Fitting a Helical Minibinder to a HicA Family Toxin

A surface that mixes positive charges with exposed hydrocarbon poses a chemical problem: a binder must cover the greasy parts while replacing the water that polar groups give up. Here that surface belongs to a HicA family addiction module toxin from Candidatus Peregrinibacteria, and the binder has 85 residues. All structures and binding effects described come from computer prediction, not from experiment.

Target sequence: MPDFPEVPQERAARAFERLGFTVDRNKGKGGHYKVYGPSGKFTILPSHLRAKGLRCNIAKFIEREDVSLEAFREEL

Starting binder: QDRLEQFEMNVFEEFIEIVQERNSPELEEFMDEFMDTYEEAAEALDEGDYELFYSLVEQLISQLRERLEDDDAEAIIQIIRKYLQ

A model of the two together, with the target as the first chain:
């Protein structure tokens, strides 16, 4: 199972941006961020990353955009 | 056990794929509400609180049927049920 760390939302958002993703911080209600990969596909970055399944989904999204989790961790 | 773990890993991703594919304002608007309930269900599952988990899944299904057109709601309900059997 991919392992995505428990980090603050804004730290994850900045890491995404350094790796070429686009983060829309002002879409929707409830403080969720919308994260677009280079392919144009997106996921939701919630304000809290406590649930293991959500972290796994985000890790899978990163890898499907051809970015290693190691590269992502280096930008945190 | 394996199916519940796959629920945690896959239901959200498959939901997002439908949202992106259908490009529907109703699905986009519902996405925040889905996230709130799904997140609680995933946390309940992590804690082993299966009674709460199934109650939150029923809440998800009810919200889908109330907020979405029948075709959209059924597509997402089938994703949910795929991992609960």
């Amino acid at each position: 199972m991919p392992d995505f760390p428990e980090v603050p939302q804004e730290r994850a958002a900045r890491a995404f941006e350094r790796l070429g993703f686009t983060v829309d911080r002002n879409k929707g209600k409830g403080g969720h961020y919308k994260v677009y990969g280079p392919s144009g596909k997106f996921t939701i970055l919630p304000s809290h990353l406590r649930a293991k399944g959500l972290r796994c989904n985000i890790a899978k999204f990163i890898e499907r955009e051809d970015v290693s989790l190691e590269a992502f961790r280096e930008e945190l | 056990q394996d199916r519940l773990e796959q629920f945690e890993m896959n239901v959200f991703e498959e939901f997002i794929e439908i949202v992106q594919e259908r490009n529907s304002p109703e699905l986009e608007e519902f996405m925040d509400e889905f996230m709130d309930t799904y997140e609680e269900a995933a946390e309940a599952l992590d804690e082993g609180d299966y009674e709460l988990f199934y109650s939150l899944v029923e809440q998800l299904i009810s919200q889908l049927r109330e907020r979405l057109e029948d075709d959209d709601a059924e597509a997402i309900i089938q994703i949910i049920r795929k991992y609960l059997q």

The starting binder meets the target with two helices. Its Phe12, Ile16, Met31 and Met35 cover a patch formed by target Phe42, Ile44 and Leu54, while its glutamates reach target Lys34, Arg50, Lys60 and Arg64. Each mutant carries swaps in the binder and is compared with the baseline, the best design up to that point.

Scoring the first mutant, aspartate 32 to glutamine with glutamate 43 to phenylalanine, suggests essentially unchanged binding. In the second helix, Gln32 gives up a hydrogen bond to target His32 but adds one to the backbone of target Lys27. Phe43 lies against target Arg50 in place of a salt bridge, which binder Glu39 now supplies. These exchanges may cancel, and the baseline stands.

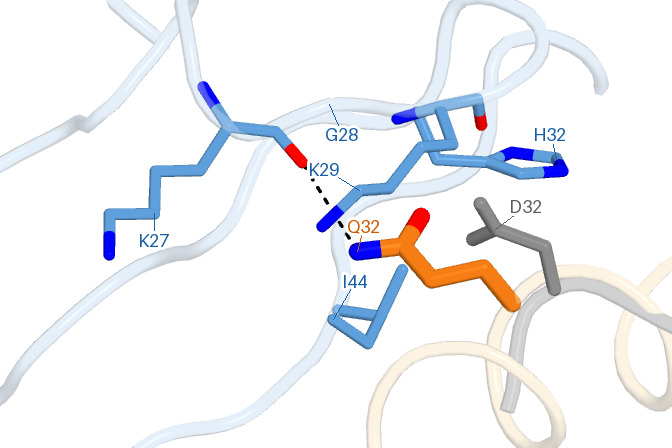
Aspartate 32 to glutamine near target Lys27, Lys29 and His32, with the old side chain gray, the new one orange and target residues blue. Dashes in these pictures mark polar contacts in a single prediction; the text follows the consensus of the predictions, so the two can differ.

Against the target, glutamate 28 to histidine with methionine 31 to isoleucine makes for a better predicted binder. Glu28, in the second helix, forms a salt bridge with target Lys34; His28 hydrogen-bonds to that lysine and to the backbone of target Lys27, and also rests on target Phe42. Ile31 retains methionine's contacts with target Phe42 and Ile44 using a less flexible side chain. Either could improve the fit, and both enter the baseline.

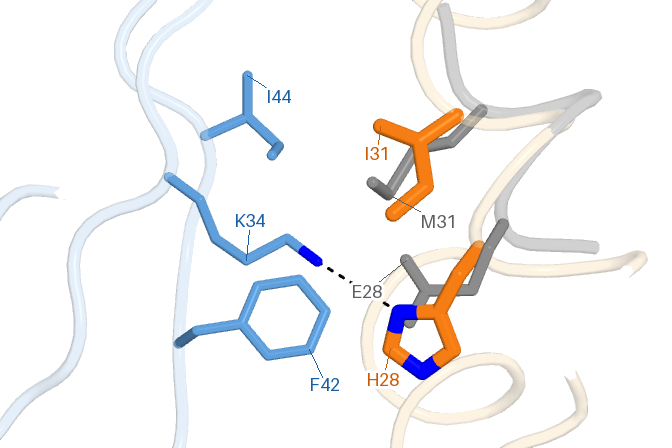
Glutamate 28 to histidine and methionine 31 to isoleucine, with target Lys34, Phe42 and Ile44.

The mutant combining glutamate 8 to leucine, glutamate 13 to glutamine and glutamate 47 to aspartate looks, in the model, like a better binder than the baseline. In the first helix, Leu8 abandons glutamate's contact with target Gly53, and Gln13 trades salt bridges with target Lys60 and Arg64 for a hydrogen bond and packing against Arg64. Asp47 reaches target Arg50, whereas Glu47 has no lasting partner. Binder Tyr38 also gains a hydrogen bond to target Asn57. Credit cannot be divided, and all three swaps are kept.

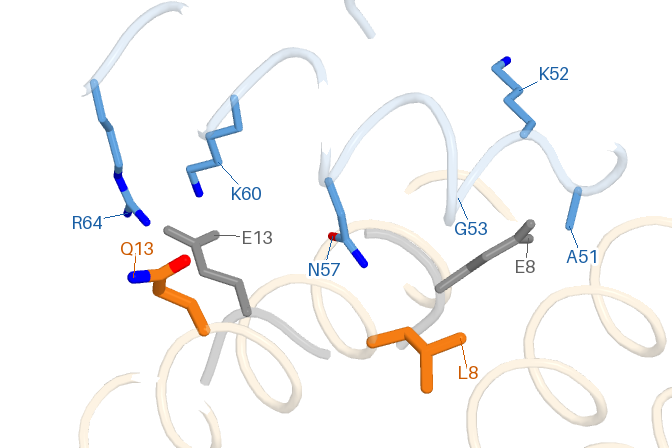
Glutamate 13 to glutamine and glutamate 8 to leucine, with target Gly53, Lys60 and Arg64.

After glutamine 13 to asparagine, aspartate 36 to lysine and glutamate 43 to aspartate, the binder is expected to lose affinity. The shorter Asn13 no longer reaches target Arg64. Asp43 keeps the polar links to target His48 and Arg50 but loses glutamate's packing on them, while position 36 only grazes target His32 either way. Lost reach is a plausible cause, as is added positive charge near a basic surface. The swaps are dropped.

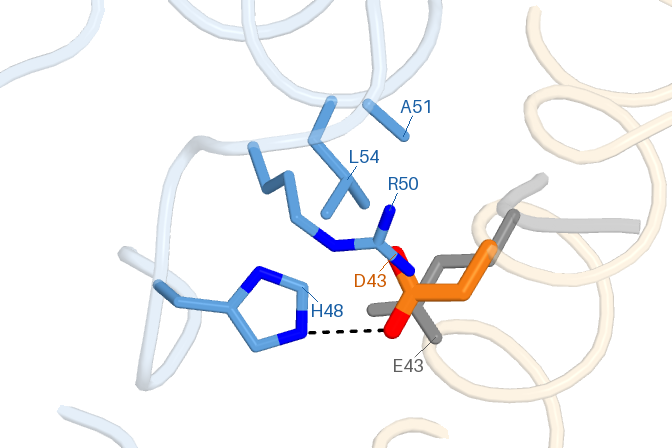
Glutamate 43 to aspartate beside target His48 and Arg50.

Consider tyrosine 38 to arginine with glutamate 43 to leucine. Relative to the baseline, predicted affinity is lowered. Arg38 still touches target Leu54 but lacks tyrosine's hydrogen bond to target Asn57, and Leu43 lets go of target His48 and Arg50. Binder Glu39 loses its contacts too, suggesting that this stretch of the second helix sits less well. Neither swap is kept.

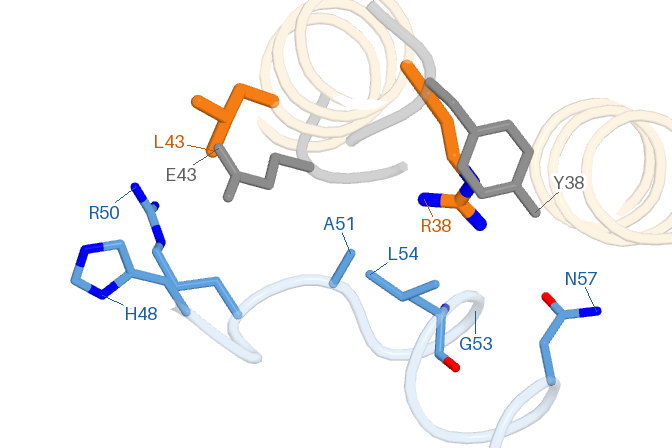
Tyrosine 38 to arginine and glutamate 43 to leucine, with target His48, Arg50, Leu54 and Asn57.

Comparing isoleucine 16 to threonine plus aspartate 32 to tryptophan with the baseline gives the predicted advantage to the baseline. Trp32 spreads across the target loop around Lys29 and reaches target Ile44, but forfeits aspartate's hydrogen bond to target His32. Thr16 still meets target Phe42, with less hydrocarbon than isoleucine offers. Either change may be costly; a wider footprint does not guarantee improvement.

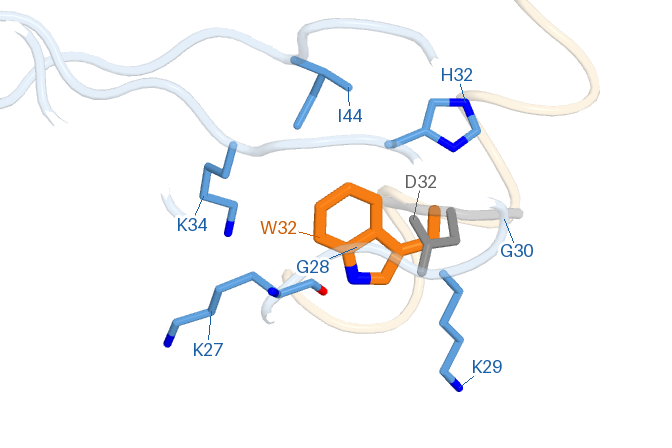
Aspartate 32 to tryptophan among target Lys27, Gly28, Lys29, His32, Lys34 and Ile44.

Scoring asparagine 10 to glycine, aspartate 36 to glycine and glutamate 39 to leucine suggests much poorer binding. Leu39 preserves packing on target Pro46 and Leu54 but cannot reproduce glutamate's hydrogen bond to target His32. Positions 10 and 36 contribute little direct contact, yet glycine tends to destabilize helices, so the damage may partly lie in the binder's own fold. The baseline remains.

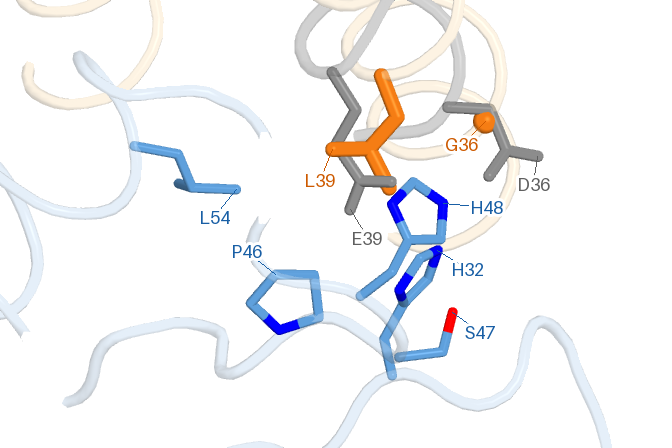
Glutamate 39 to leucine and aspartate 36 to glycine, with target His32, Pro46 and Leu54.

Against the target, phenylalanine 12 to glutamine alone makes for a worse predicted binder. Both side chains pack against target Asn57, and glutamine even adds a hydrogen bond to it. That bond apparently cannot repay the loss of a large nonpolar ring beside the target's hydrophobic patch. Phe12 stays.

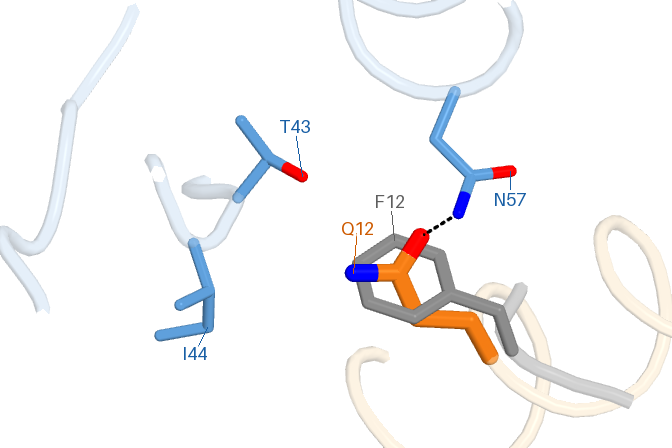
Phenylalanine 12 to glutamine near target Ile44 and Asn57.

The aspartate 47 to tryptophan mutant looks like a worse binder than the baseline in the prediction. The salt bridge to target Arg50 disappears, and the bulky ring finds no stable partner. Other second-helix contacts also lapse, including binder Ala42 on target Leu54, so the cause may extend beyond one charge pair. Asp47 is retained.

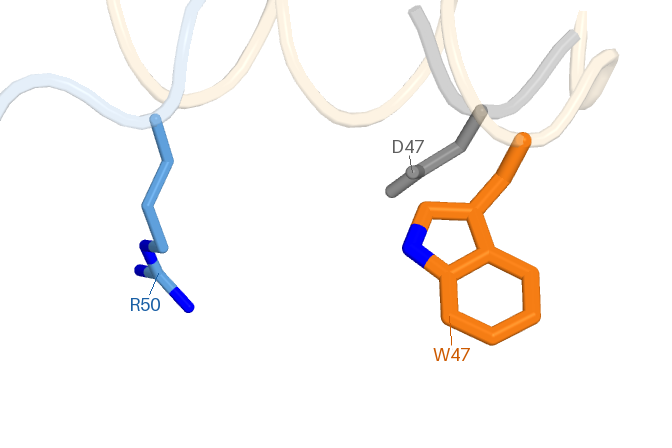
Aspartate 47 to tryptophan beside target Arg50.

After aspartate 32 to serine and glutamate 43 to arginine, the binder shows a computed loss in affinity. Ser32 still touches target Lys29 but misses the hydrogen bond to target His32. Arg43 puts a positive charge next to target Arg50, probably turning attraction into repulsion. The pair is discarded.

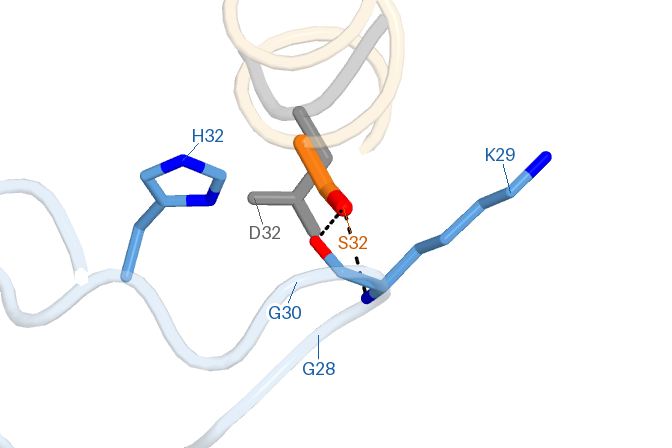
Aspartate 32 to serine near target Lys29 and His32.

Consider phenylalanine 12 to glutamate, histidine 28 to asparagine and methionine 35 to isoleucine. Predicted affinity is sharply lowered. Glu12, like glutamine before it, hydrogen-bonds to target Asn57 at the price of the ring. Asn28 loses histidine's hold on target Lys34 and Phe42, while Ile35 keeps methionine's partners, target His32 and Ile44. Removing two rings around the hydrophobic patch is a likely explanation, and none of the swaps survives.

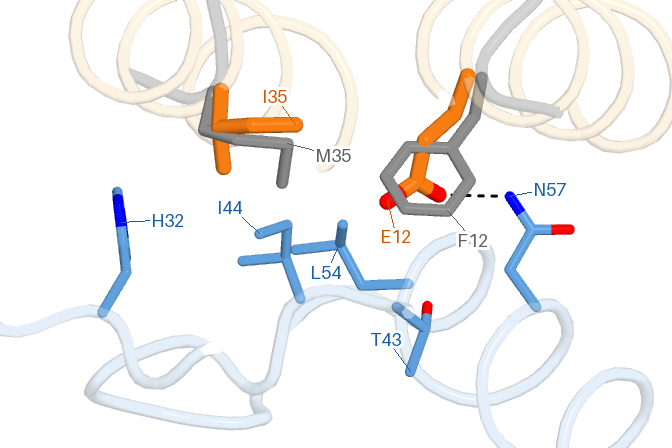
Phenylalanine 12 to glutamate and methionine 35 to isoleucine, with target His32, Ile44 and Asn57.

Comparing aspartate 36 to asparagine with the baseline gives a predicted near tie. Both residues merely brush target His32, so the charge here seems dispensable. The bridge from binder Asp47 to target Arg50 also lapses without evident cost, a caution against resting too much on it. The baseline is unchanged.

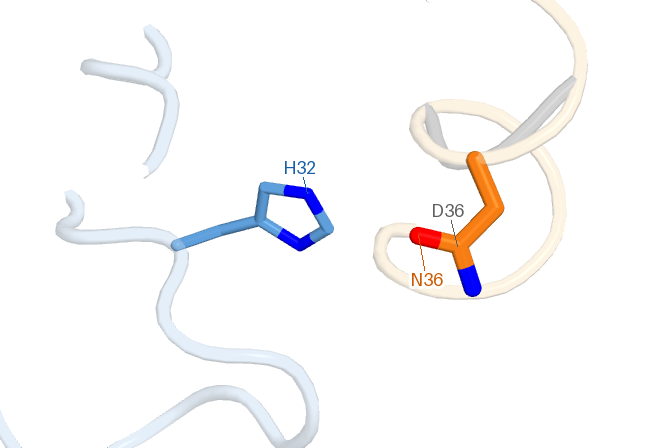
Aspartate 36 to asparagine near target His32.

Scoring glutamate 5 to valine suggests better binding. Early in the first helix, Glu5 lies against target Lys52 without forming a salt bridge. Val5 maintains that contact and adds target Met1, while binder Asp2 now pairs with Lys52 and binder Asp46 bonds to its backbone. Valine plausibly suits the hydrocarbon of the methionine and the lysine stem, leaving the charge to a neighbor. This mutant becomes the baseline.

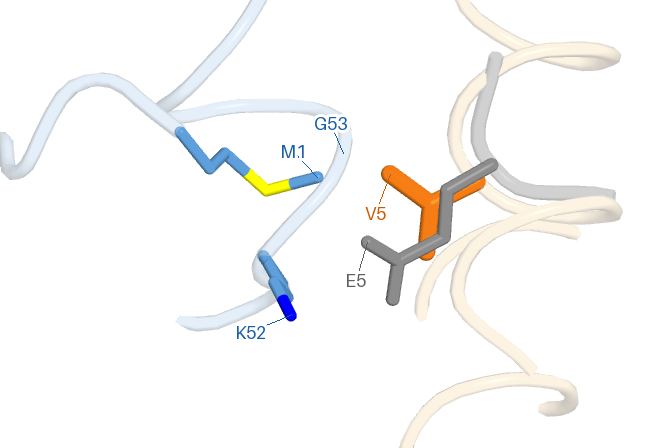
Glutamate 5 to valine with target Met1 and Lys52.

Against the target, phenylalanine 12 to histidine with glutamate 43 to leucine makes for a much worse predicted binder. His12 hydrogen-bonds to target Asn57 and touches target Leu54, but loses phenylalanine's contact with target Ile44. Leu43 replaces the salt bridge to target Arg50 with packing on Arg50 and Ala51. The result fits a preference for a nonpolar ring at 12, though the two effects cannot be separated. Both swaps are dropped.

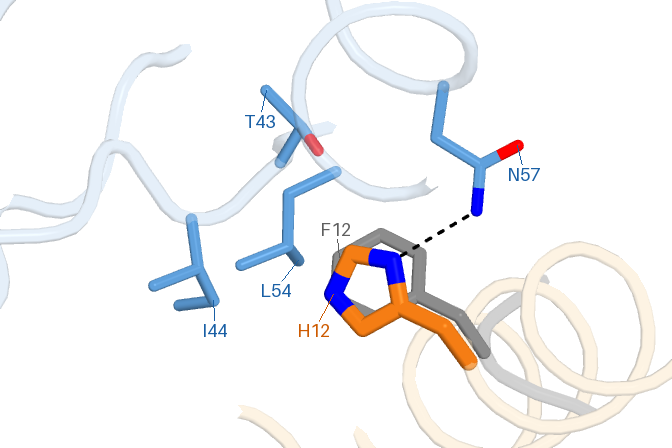
Phenylalanine 12 to histidine among target Ile44, Leu54 and Asn57.

The mutant with methionine 35 to phenylalanine and glutamate 39 to leucine looks like a far worse binder than the baseline in the model. Phe35 meets target His32 and Ile44 as methionine does, perhaps with too much rigid bulk. Leu39 shifts from target Pro46 to His48 and again cannot hydrogen-bond to target His32, which also loses its bond to binder Asp32. Leaving that histidine without these partners may be expensive. The baseline holds.

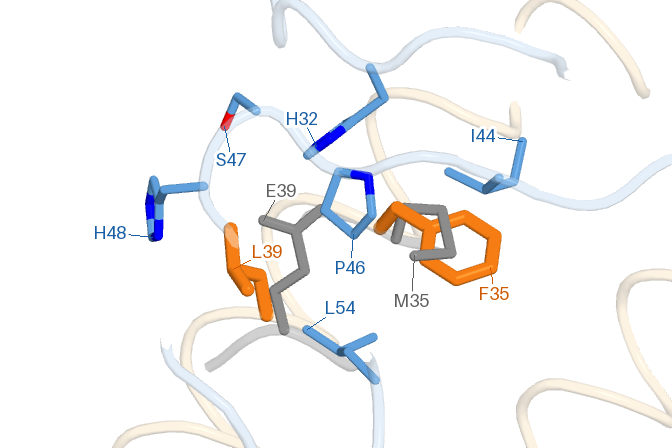
Glutamate 39 to leucine and methionine 35 to phenylalanine, with target His32, Ile44, Pro46 and His48.

After glutamine 20 to glutamate and aspartate 32 to glutamate, the binder is predicted to show rough parity in affinity with the baseline. Glu20 loses the hydrogen bond to the backbone of target Gly40, keeps the one to target Phe42 and adds packing on target Lys41. Glu32 releases target Lys29 but still bonds to target His32. The exchanges seem to balance, and neither is adopted.

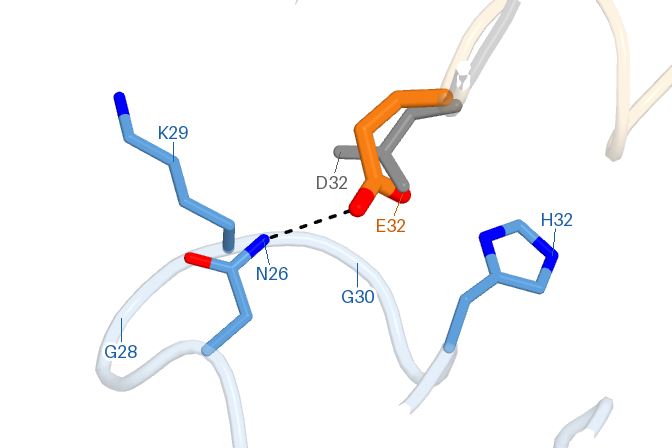
Aspartate 32 to glutamate near target Lys29 and His32.

The best design is therefore the valine 5 mutant, carrying Val5, Leu8, Gln13, His28, Ile31 and Asp47. It is predicted to bind far better than the starting design, with a confidently modelled interface.

Final binder: QDRLVQFLMNVFQEFIEIVQERNSPELHEFIDEFMDTYEEAAEALDDGDYELFYSLVEQLISQLRERLEDDDAEAIIQIIRKYLQ

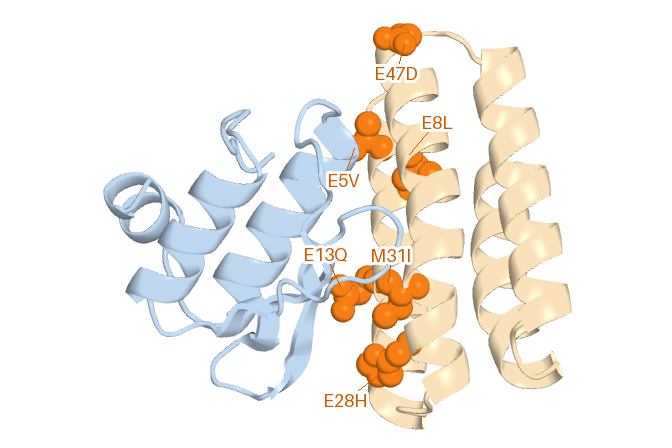
The final complex, with the target pale blue, the binder pale orange and side chains that differ from the start shown as orange spheres.

For this target, the predictions favor a nonpolar center, with binder Phe12, Ile16, Val19, Ile31 and Met35 covering target Phe42 and Ile44, and binder Tyr38 and Ala42 on target Leu54. They also favor a small hydrophobic side chain at binder position 5, by target Met1 and Lys52. Single swaps support Phe12, Val5 and Asp47 over the alternatives tried; the other preferences rest on combined swaps or contacts alone.

Around that center, the predictions favor polar side chains with adequate reach: binder Gln13 for target Arg64, Gln20 for the strand backbone, His28 for Lys34, Tyr38 for Asn57, Asp32 and Glu39 for His32, and acids at 43 and 47 near Arg50. Binder positions 20, 32 and 36 appear to tolerate some similar polar replacements. The changes to avoid are polar residues at 12, tryptophan at 47 and, less certainly, leucine at 39 or 43, positive charge facing target Arg50, and glycine within the helices.